# Shaping a nanobody against a VapC toxin

The target is a VapC family toxin from a type II toxin-antitoxin system of Deinococcus.

Target sequence: MIVLDASALLTYFFGEPGADQVEKRLPGSVMHTVNYAEVLSKLAERGLAPKAAEHQLEQAGLSQVIRIDAGTSADALAVARLRPLTRAAGLSLGDRYCLALADRLGVAAATTDRSWGTLDLGIPVEVLR

Starting nanobody, numbered sequentially along its chain: QVQLQESGGGLVQPGGSLRLSCAASGSTVSRAAVGWYRQAPGKQREPVAISLQPGFPLYAEPVKGRFTISRDNAQNKVYLQMNSLKPEDTAVYYCWLYESGRKQESWGQGTQVTVSS

Predicted structure:
């Protein structure tokens, strides 16, 4: 089990470098609902209505390979604690939700953003590229 | 340079079918997000069908169940099968490709589809 950030799933969907690496990690992966919102938002920028996109992704089998975690109120505290530790690397609020989920589940976080590779957070990070 | 060329448009009666074809050069369709958009007179260009990585086709609500996007990796082509056509499907249809590695969108010149009795 691994937690995916938005960059990883978008890399797979758009065939960017690293897509093959992400594909290998999709079965049994988890994504925070905040990061899933980022993915749906990128599709909306291309004119795909979010409700229709979400529904069709589920029908195409996305829910069979990725679980969307609804999150917990404790995630907000974890995200805030990560801010001073991740600020220099430029991680967004969404990135910190991904890391918070990985820590809560006791598994690695996966990203295609190389800046995560410089972090020493006690949370395993896999840069898929 | 990526170049996209559509074909297969034309005049068809309501309820009829057409198959649009898009030939790509300068990039491969097998590793790209690809799709079809359309633009009716006086309207903004809108998505019709977008295929993210093979296995994730997404359709606009008005065409779902009637249109099917597909790829031919060997010939480097993208298709749009349009069934049960309605007058409101009348538009110029554009092939679209997202170029991996360059983070650029490419567009064809368009092919006219007219659905009229």

All structures here are predicted, and every effect on binding is computed from them rather than measured.

## CDR2 and the target's helices

Should we worry that L52I/G55D/Y59D might wreck binding? Yes, binding is predicted to worsen sharply. In the starting nanobody, Leu52 rests against the target's Phe13, Phe14 and Leu43, Gly55 grazes target Ala60, and the backbone of Tyr59 hydrogen-bonds to target Gln56. The variant cannot be placed reliably on the target, so its contacts are unknown. Adding negative charges beside a hydrophobic surface may be costly, but no single swap can be blamed. We keep the starting design.

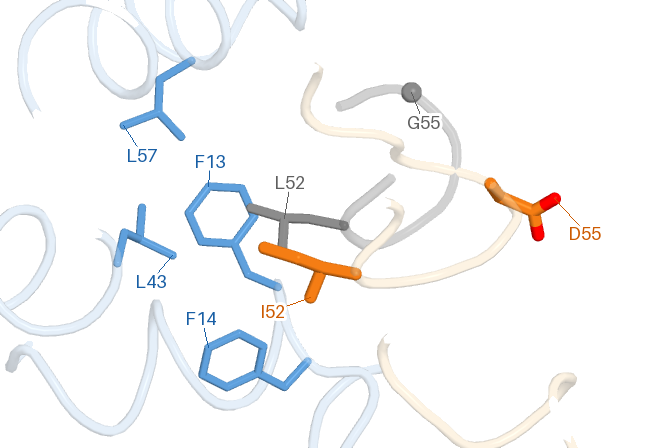
L52I and G55D are shown near target Phe13, Phe14, Leu43 and Leu57, with old side chains in gray, new ones in orange and target residues in blue. The close-ups each come from a single predicted structure, whose polar contacts are dashed; the discussion ignores those that don't recur across predictions.

Suppose F56Y were present. Would the nanobody become a poorer binder? No, it is predicted to be about as good as before. Like phenylalanine, tyrosine nestles among the target's Tyr12, Phe13, Leu57, Ala60 and Leu62, so the site seems to have room for a hydroxyl. Elsewhere, binder Gly101 and Lys103 lose contact with target Glu16. The swap is not adopted.

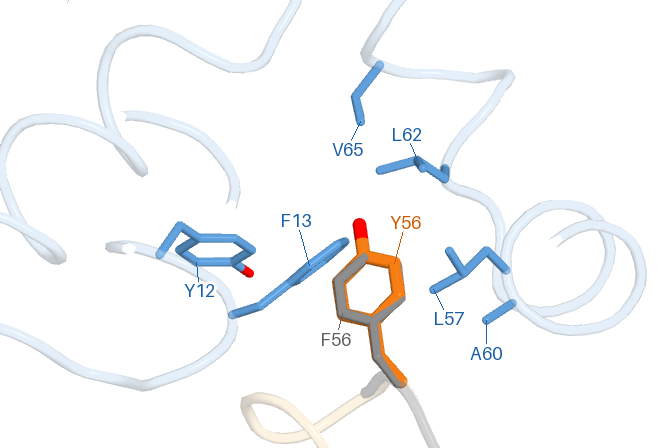
F56Y is shown among target Tyr12, Phe13, Leu57, Ala60 and Leu62.

Does A33G/F56L/Y59S leave binding unchanged? No, predicted binding falls steeply, and no dependable pose emerges. Each swap shrinks a side chain: binder Ala33 loses the methyl that met target Phe14, Phe56 loses its well-surrounded ring, and Tyr59, which bonded to target Gln56 through its backbone, becomes a serine. Lost hydrophobic packing is a plausible cause, though we cannot divide it among the swaps. The starting design stays.

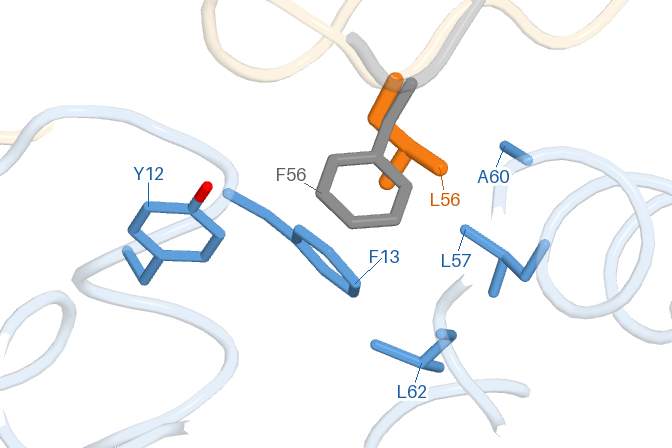
F56L, with the variant laid onto the earlier pose, is shown near target Tyr12, Phe13, Leu57 and Leu62.

## CDR3 and the target's Gly15–Pro17 loop

Is there reason to fear that S100G will spoil binding? No, it is predicted to enhance it. Binder Ser100 hydrogen-bonds to the backbone of target Gly15, whereas glycine only brushes the stretch from Phe14 to Pro17. Hydrogen bonds from binder Tyr37 to target Arg46 and from binder Gly101 to target Glu16 also disappear, while binder Tyr59 settles against target Gln56. These contacts hardly explain a gain, but glycine's small size and flexible backbone may let the nanobody seat more comfortably. This variant becomes the best design so far.

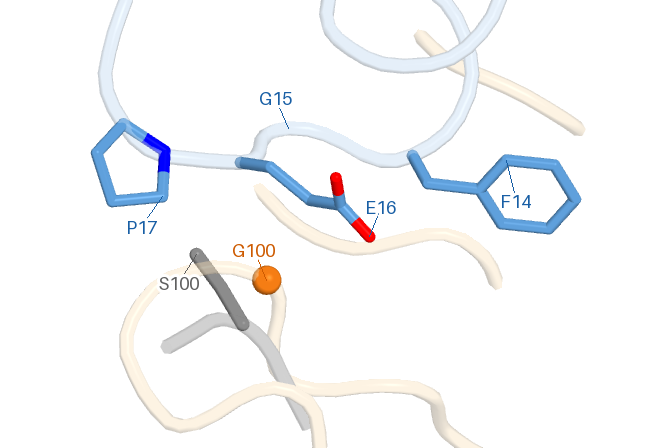
S100G is shown beside target Phe14, Gly15, Glu16 and Pro17.

If we now make G100V, do we get a poorer binder? Yes, the prediction is a poorer one. Valine presses on target Gly15, which glycine only skimmed. The hydrogen bonds of binder Tyr37 and Gly101 return, and Tyr59 gives up its packing against target Gln56. This resembles the serine arrangement, suggesting that a side chain here nudges the interface into a less favorable fit. Gly100 stays.

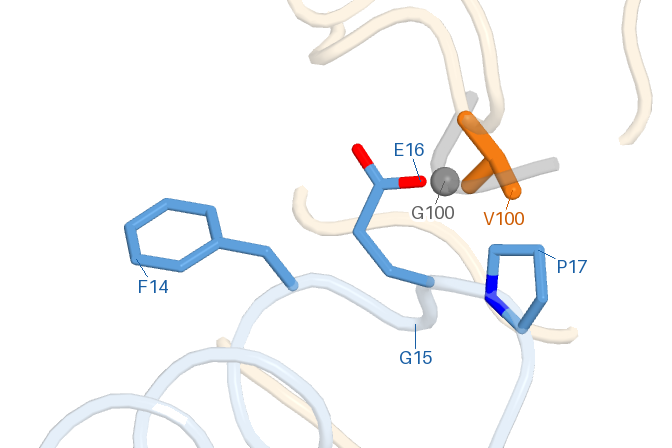
G100V is shown beside target Phe14, Gly15, Glu16 and Pro17.

## Around the target's Tyr12, Phe13 and Phe14

Does L52V leave binding as it is? Yes, predicted binding is essentially unchanged. The shorter valine still reaches the target's Phe13 and Phe14, although binder Leu58 slips away from target Gln56. Either aliphatic side chain appears able to cover these rings, and with no clear gain we keep leucine.

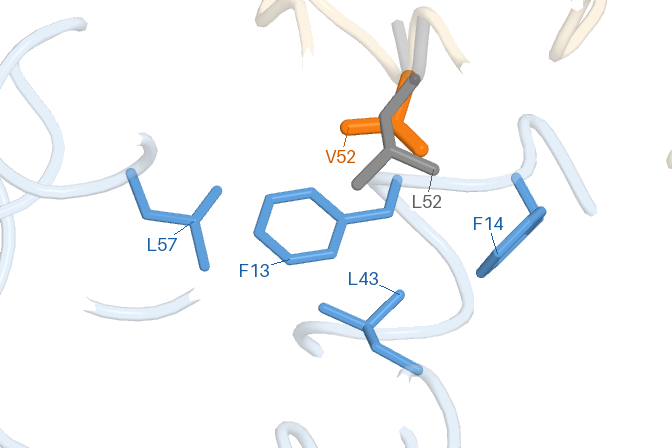
L52V is shown with target Phe13, Phe14, Leu43 and Leu57.

Should Q53L make us nervous about binding? No, the prediction suggests it leaves binding alone. Binder Gln53 lies against the target's Tyr12 and Phe13 and hydrogen-bonds to the backbone of Tyr12. Leucine gives those contacts up but retains the backbone-to-backbone hydrogen bond with Phe13. The main chain may therefore matter more here than the side chain. The swap is set aside.

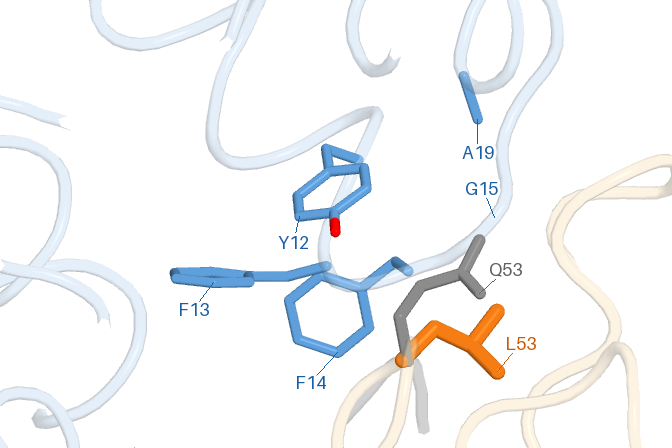
Q53L is shown with target Tyr12, Phe13, Phe14 and Gly15.

Suppose F56Y were added now, with Gly100 in place. Would the binder be poorer? No, it is predicted to be better. Tyrosine touches the same target residues as phenylalanine, namely Tyr12, Phe13, Leu57, Ala60 and Leu62, so these contacts do not explain the gain. This time, however, nothing is lost elsewhere. A swap that is neutral in one sequence can evidently help in another, and the best design so far now carries F56Y/S100G.

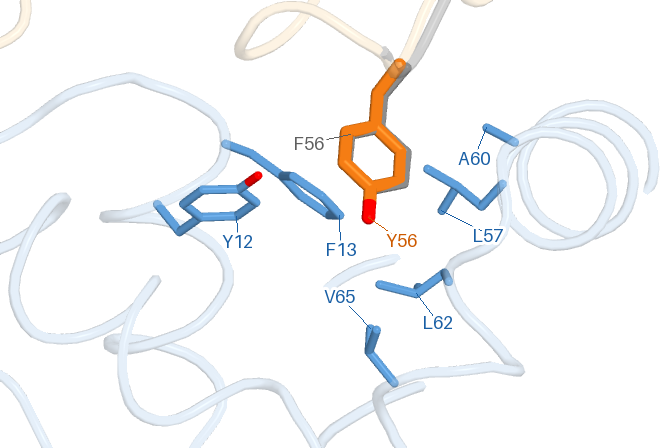
F56Y is shown with target Tyr12, Phe13, Leu57, Ala60, Leu62 and Val65.

Is binding the same after A33G? No, it is predicted to drop a long way. Binder Ala33, in CDR1, sets its methyl against target Phe14, which glycine scarcely reaches. Binder Tyr98 and Lys103 also let go of target Glu16, and new contacts from binder Tyr37 to target Arg46 and binder Leu52 to target Leu43 do not compensate. The methyl probably fills a small gap, and alanine may also steady the backbone. We keep Ala33.

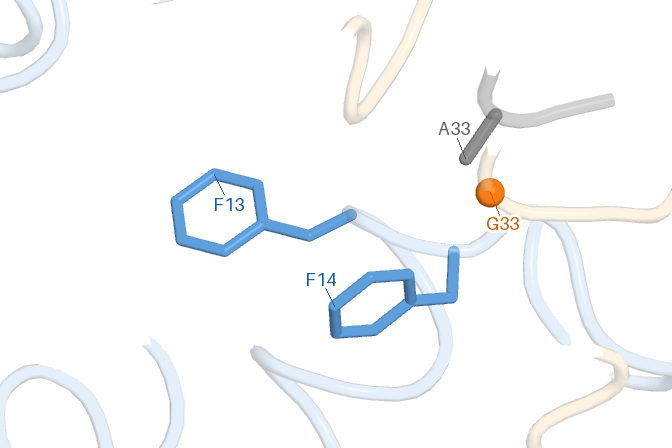
A33G is shown next to target Phe13 and Phe14.

Need we worry about Y56K/L58V/G100A? Yes, binding is predicted to be far worse, and the variant finds no trustworthy pose. Lysine brings a charge to the largely hydrophobic site that held binder Tyr56. Valine shortens binder Leu58, which reached the target's Leu43, Leu48, Gln56 and Leu57, and alanine restores a side chain beside the target's Gly15 loop. Any of these could hurt, and none is carried forward.

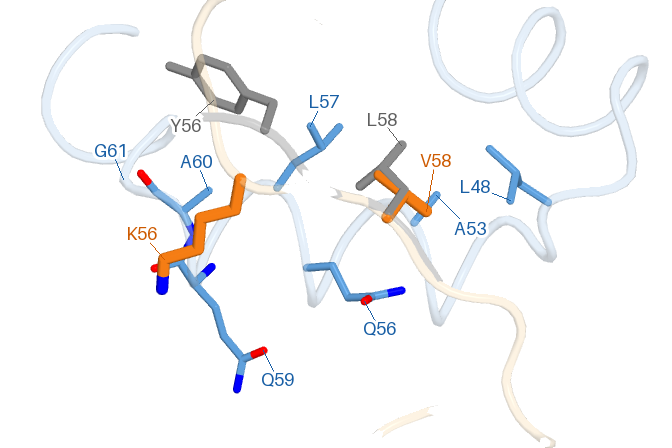
Y56K and L58V, with the variant laid onto the earlier pose, are shown near target Leu48, Gln56, Leu57 and Ala60.

Imagine R31K/Q53L/P54G in place. Would this be a poorer binder? No, it is computed to be a better one. Binder Lys31 only grazes target Gly15, as arginine did. Leu53 keeps the backbone hydrogen bond and packing with target Phe13, but neither it nor binder Tyr56 now leans on target Tyr12. Gly54 lightly touches that tyrosine, where proline had no steady contact.

The contacts offer no clear reason for the gain, though replacing a rigid proline may let CDR2 relax. Q53L alone was neutral in an earlier sequence, which does not settle its role here. All three swaps pass together into the best design so far.

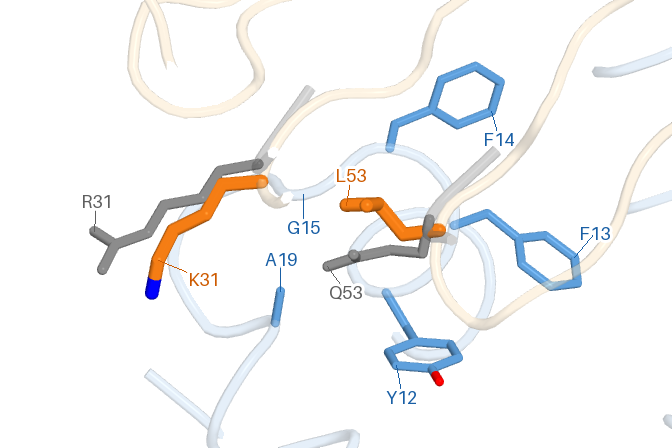
Q53L and R31K are shown near target Tyr12, Phe13, Phe14 and Gly15.

## The target's leucine-rich surface and Gln56

Does Y59N leave binding unchanged? Yes, the prediction is about the same. Binder residue 59 hydrogen-bonds to target Gln56 through its backbone, which asparagine can do equally well. The tyrosine's packing against Gln56 is lost, as is the contact between binder Glu61 and target Ala52, apparently at little cost. Tyr59 stays.

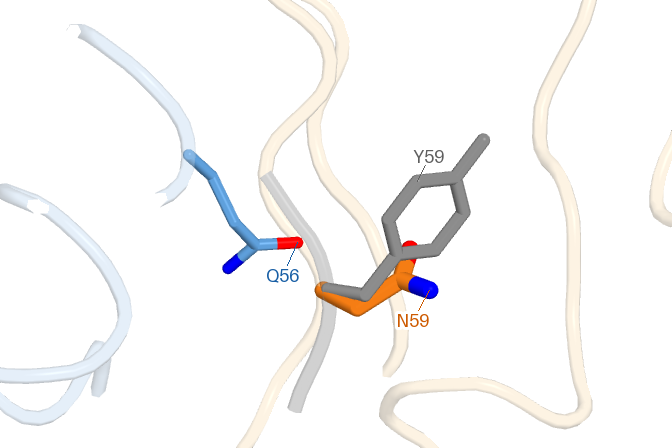
Y59N is shown beside target Gln56.

Should we be concerned that L58F might damage binding? Yes, it is predicted to worsen greatly. Phenylalanine keeps the leucine's target partners, Leu43, Leu48, Gln56 and Leu57, and adds Ala53. Yet binder Glu105 loses its salt bridge to target Arg46, while binder Tyr59 and Glu61 stop resting on target Gln56 and Ala52, respectively. The larger ring may act as a wedge, touching more locally while shifting the rest of the interface. We keep Leu58.

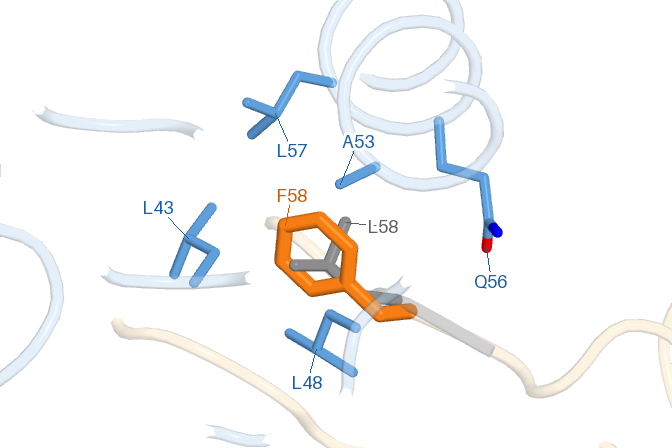
L58F is shown among target Leu43, Leu48, Ala53, Gln56 and Leu57.

Suppose the nanobody carried L52F/Y56W/K103N. Would it bind more poorly? Yes, far more poorly, by prediction. Binder Phe52 adds target Leu43 to the leucine's contacts, and Trp56 adds target Gly61 and Tyr12, hydrogen-bonding to the latter. Further contacts form with target Gly15 and Ala53. However, Asn103 lacks the lysine's hold on target Glu16, and binder Tyr98 no longer lies against that glutamate. Crowding by bigger rings or the loss of a positive charge near Glu16 could be responsible. The variant is dropped.

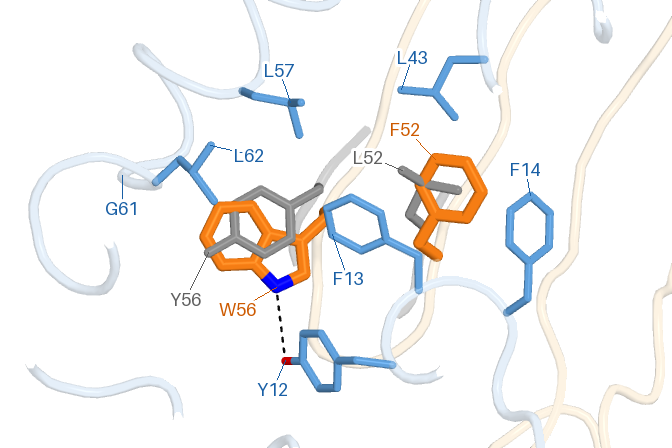
Y56W and L52F are shown with target Tyr12, Phe13, Phe14, Leu43, Gly61 and Leu62.

Does binding hold steady with L58G? No, it is predicted to fall sharply, with no reliable placement on the target. Glycine removes the side chain that spanned the target's Leu43, Leu48, Gln56 and Leu57, probably leaving a hollow and loosening the backbone. Together with the phenylalanine result, this suggests a site suited to a medium-sized hydrophobic group. Leu58 remains.

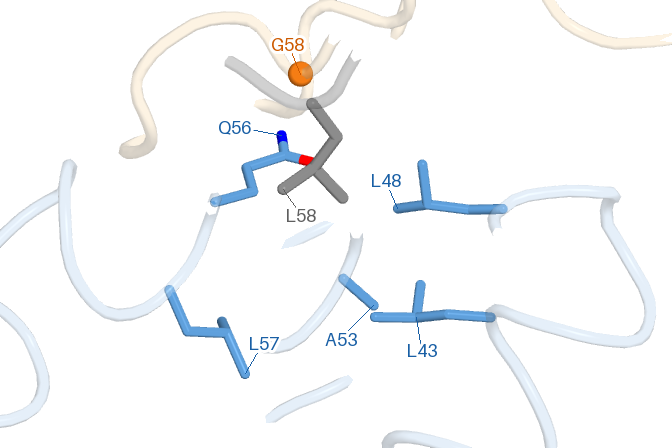
L58G is shown among target Leu43, Leu48, Ala53, Gln56 and Leu57.

## The rim near the target's Ala60 and Glu16

Is G55K/P57D/G100L cause for worry? Yes, binding is expected to worsen. Binder positions 55 and 57 only skim the target before and after. Leu100, unlike glycine, presses against the target's Leu10, Phe14 and Glu16 and bonds to Glu16 through its backbone, while binder Tyr98 loses Glu16 altogether. As with valine at 100, the binder's Tyr37 and Gly101 hydrogen bonds return and its Tyr59 packing goes. That echo points toward position 100, but the new charges and the lost proline may also contribute. These swaps are left behind.

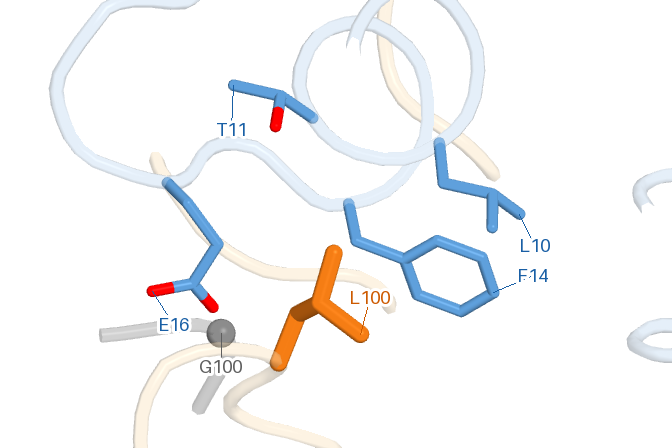
G100L, with the old binder laid onto the new pose, is shown near target Leu10, Thr11, Phe14 and Glu16.

If Y98F were present, would the binder be poorer? No, it is modelled as about as good as before. Without its hydroxyl, binder residue 98 loses both its hydrogen bond and its packing with target Glu16, but the ring still lies on target Phe14. The aromatic contact thus seems to be the more useful part. We keep tyrosine.

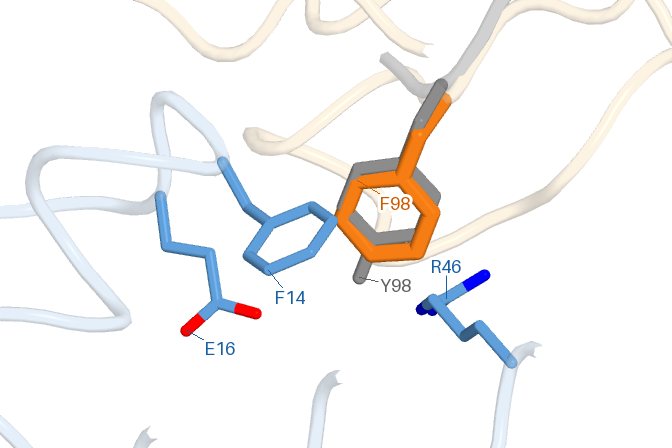
Y98F is shown with target Phe14, Glu16 and Arg46.

## The whole interface

The best design overall carries R31K/Q53L/P54G/F56Y/S100G. It is predicted to bind far better than the starting nanobody, and its interface is modelled with confidence.

Final sequence: QVQLQESGGGLVQPGGSLRLSCAASGSTVSKAAVGWYRQAPGKQREPVAISLLGGYPLYAEPVKGRFTISRDNAQNKVYLQMNSLKPEDTAVYYCWLYEGGRKQESWGQGTQVTVSS

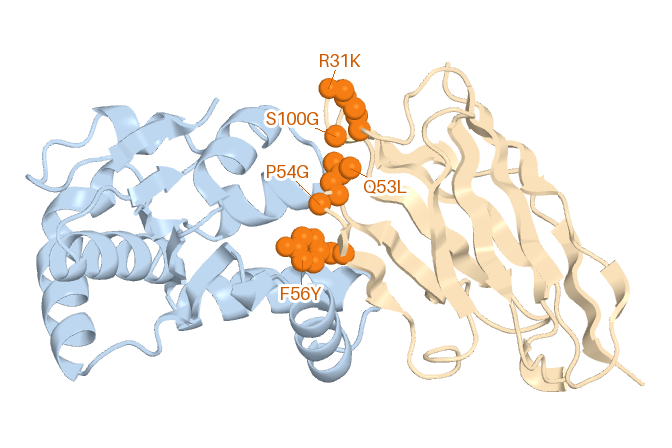
The final complex is shown with the target in pale blue, the binder in pale orange and the side chains that differ from the start as orange spheres.

So what does this target want from a binder? The predictions favor closely fitted hydrophobic side chains over its Phe13, Phe14 and neighboring leucines. On the binder, that means alanine at 33, leucine or valine at 52, leucine at 58, an aromatic ring at 98, and a ring at 56, preferably tyrosine once glycine occupies 100.

Around this core, the favored design keeps binder Lys103 against target Glu16 and binder Glu105 paired with target Arg46, although neither is tested alone. Binder positions 53 and 59 hydrogen-bond through their backbones and tolerate the single swaps tried, while Lys31, Leu53 and Gly54 are favored as a set.

The predictions argue against stripping the side chain from 33 or 58, putting a bulky ring at 58, or restoring a side chain at 100. Less certainly, since these changes come in groups, they also disfavor new charges in CDR2 and larger rings at 52 and 56. Extra contacts and hydrogen bonds often accompany weaker predicted binding here, so judge each swap by how the whole interface fits.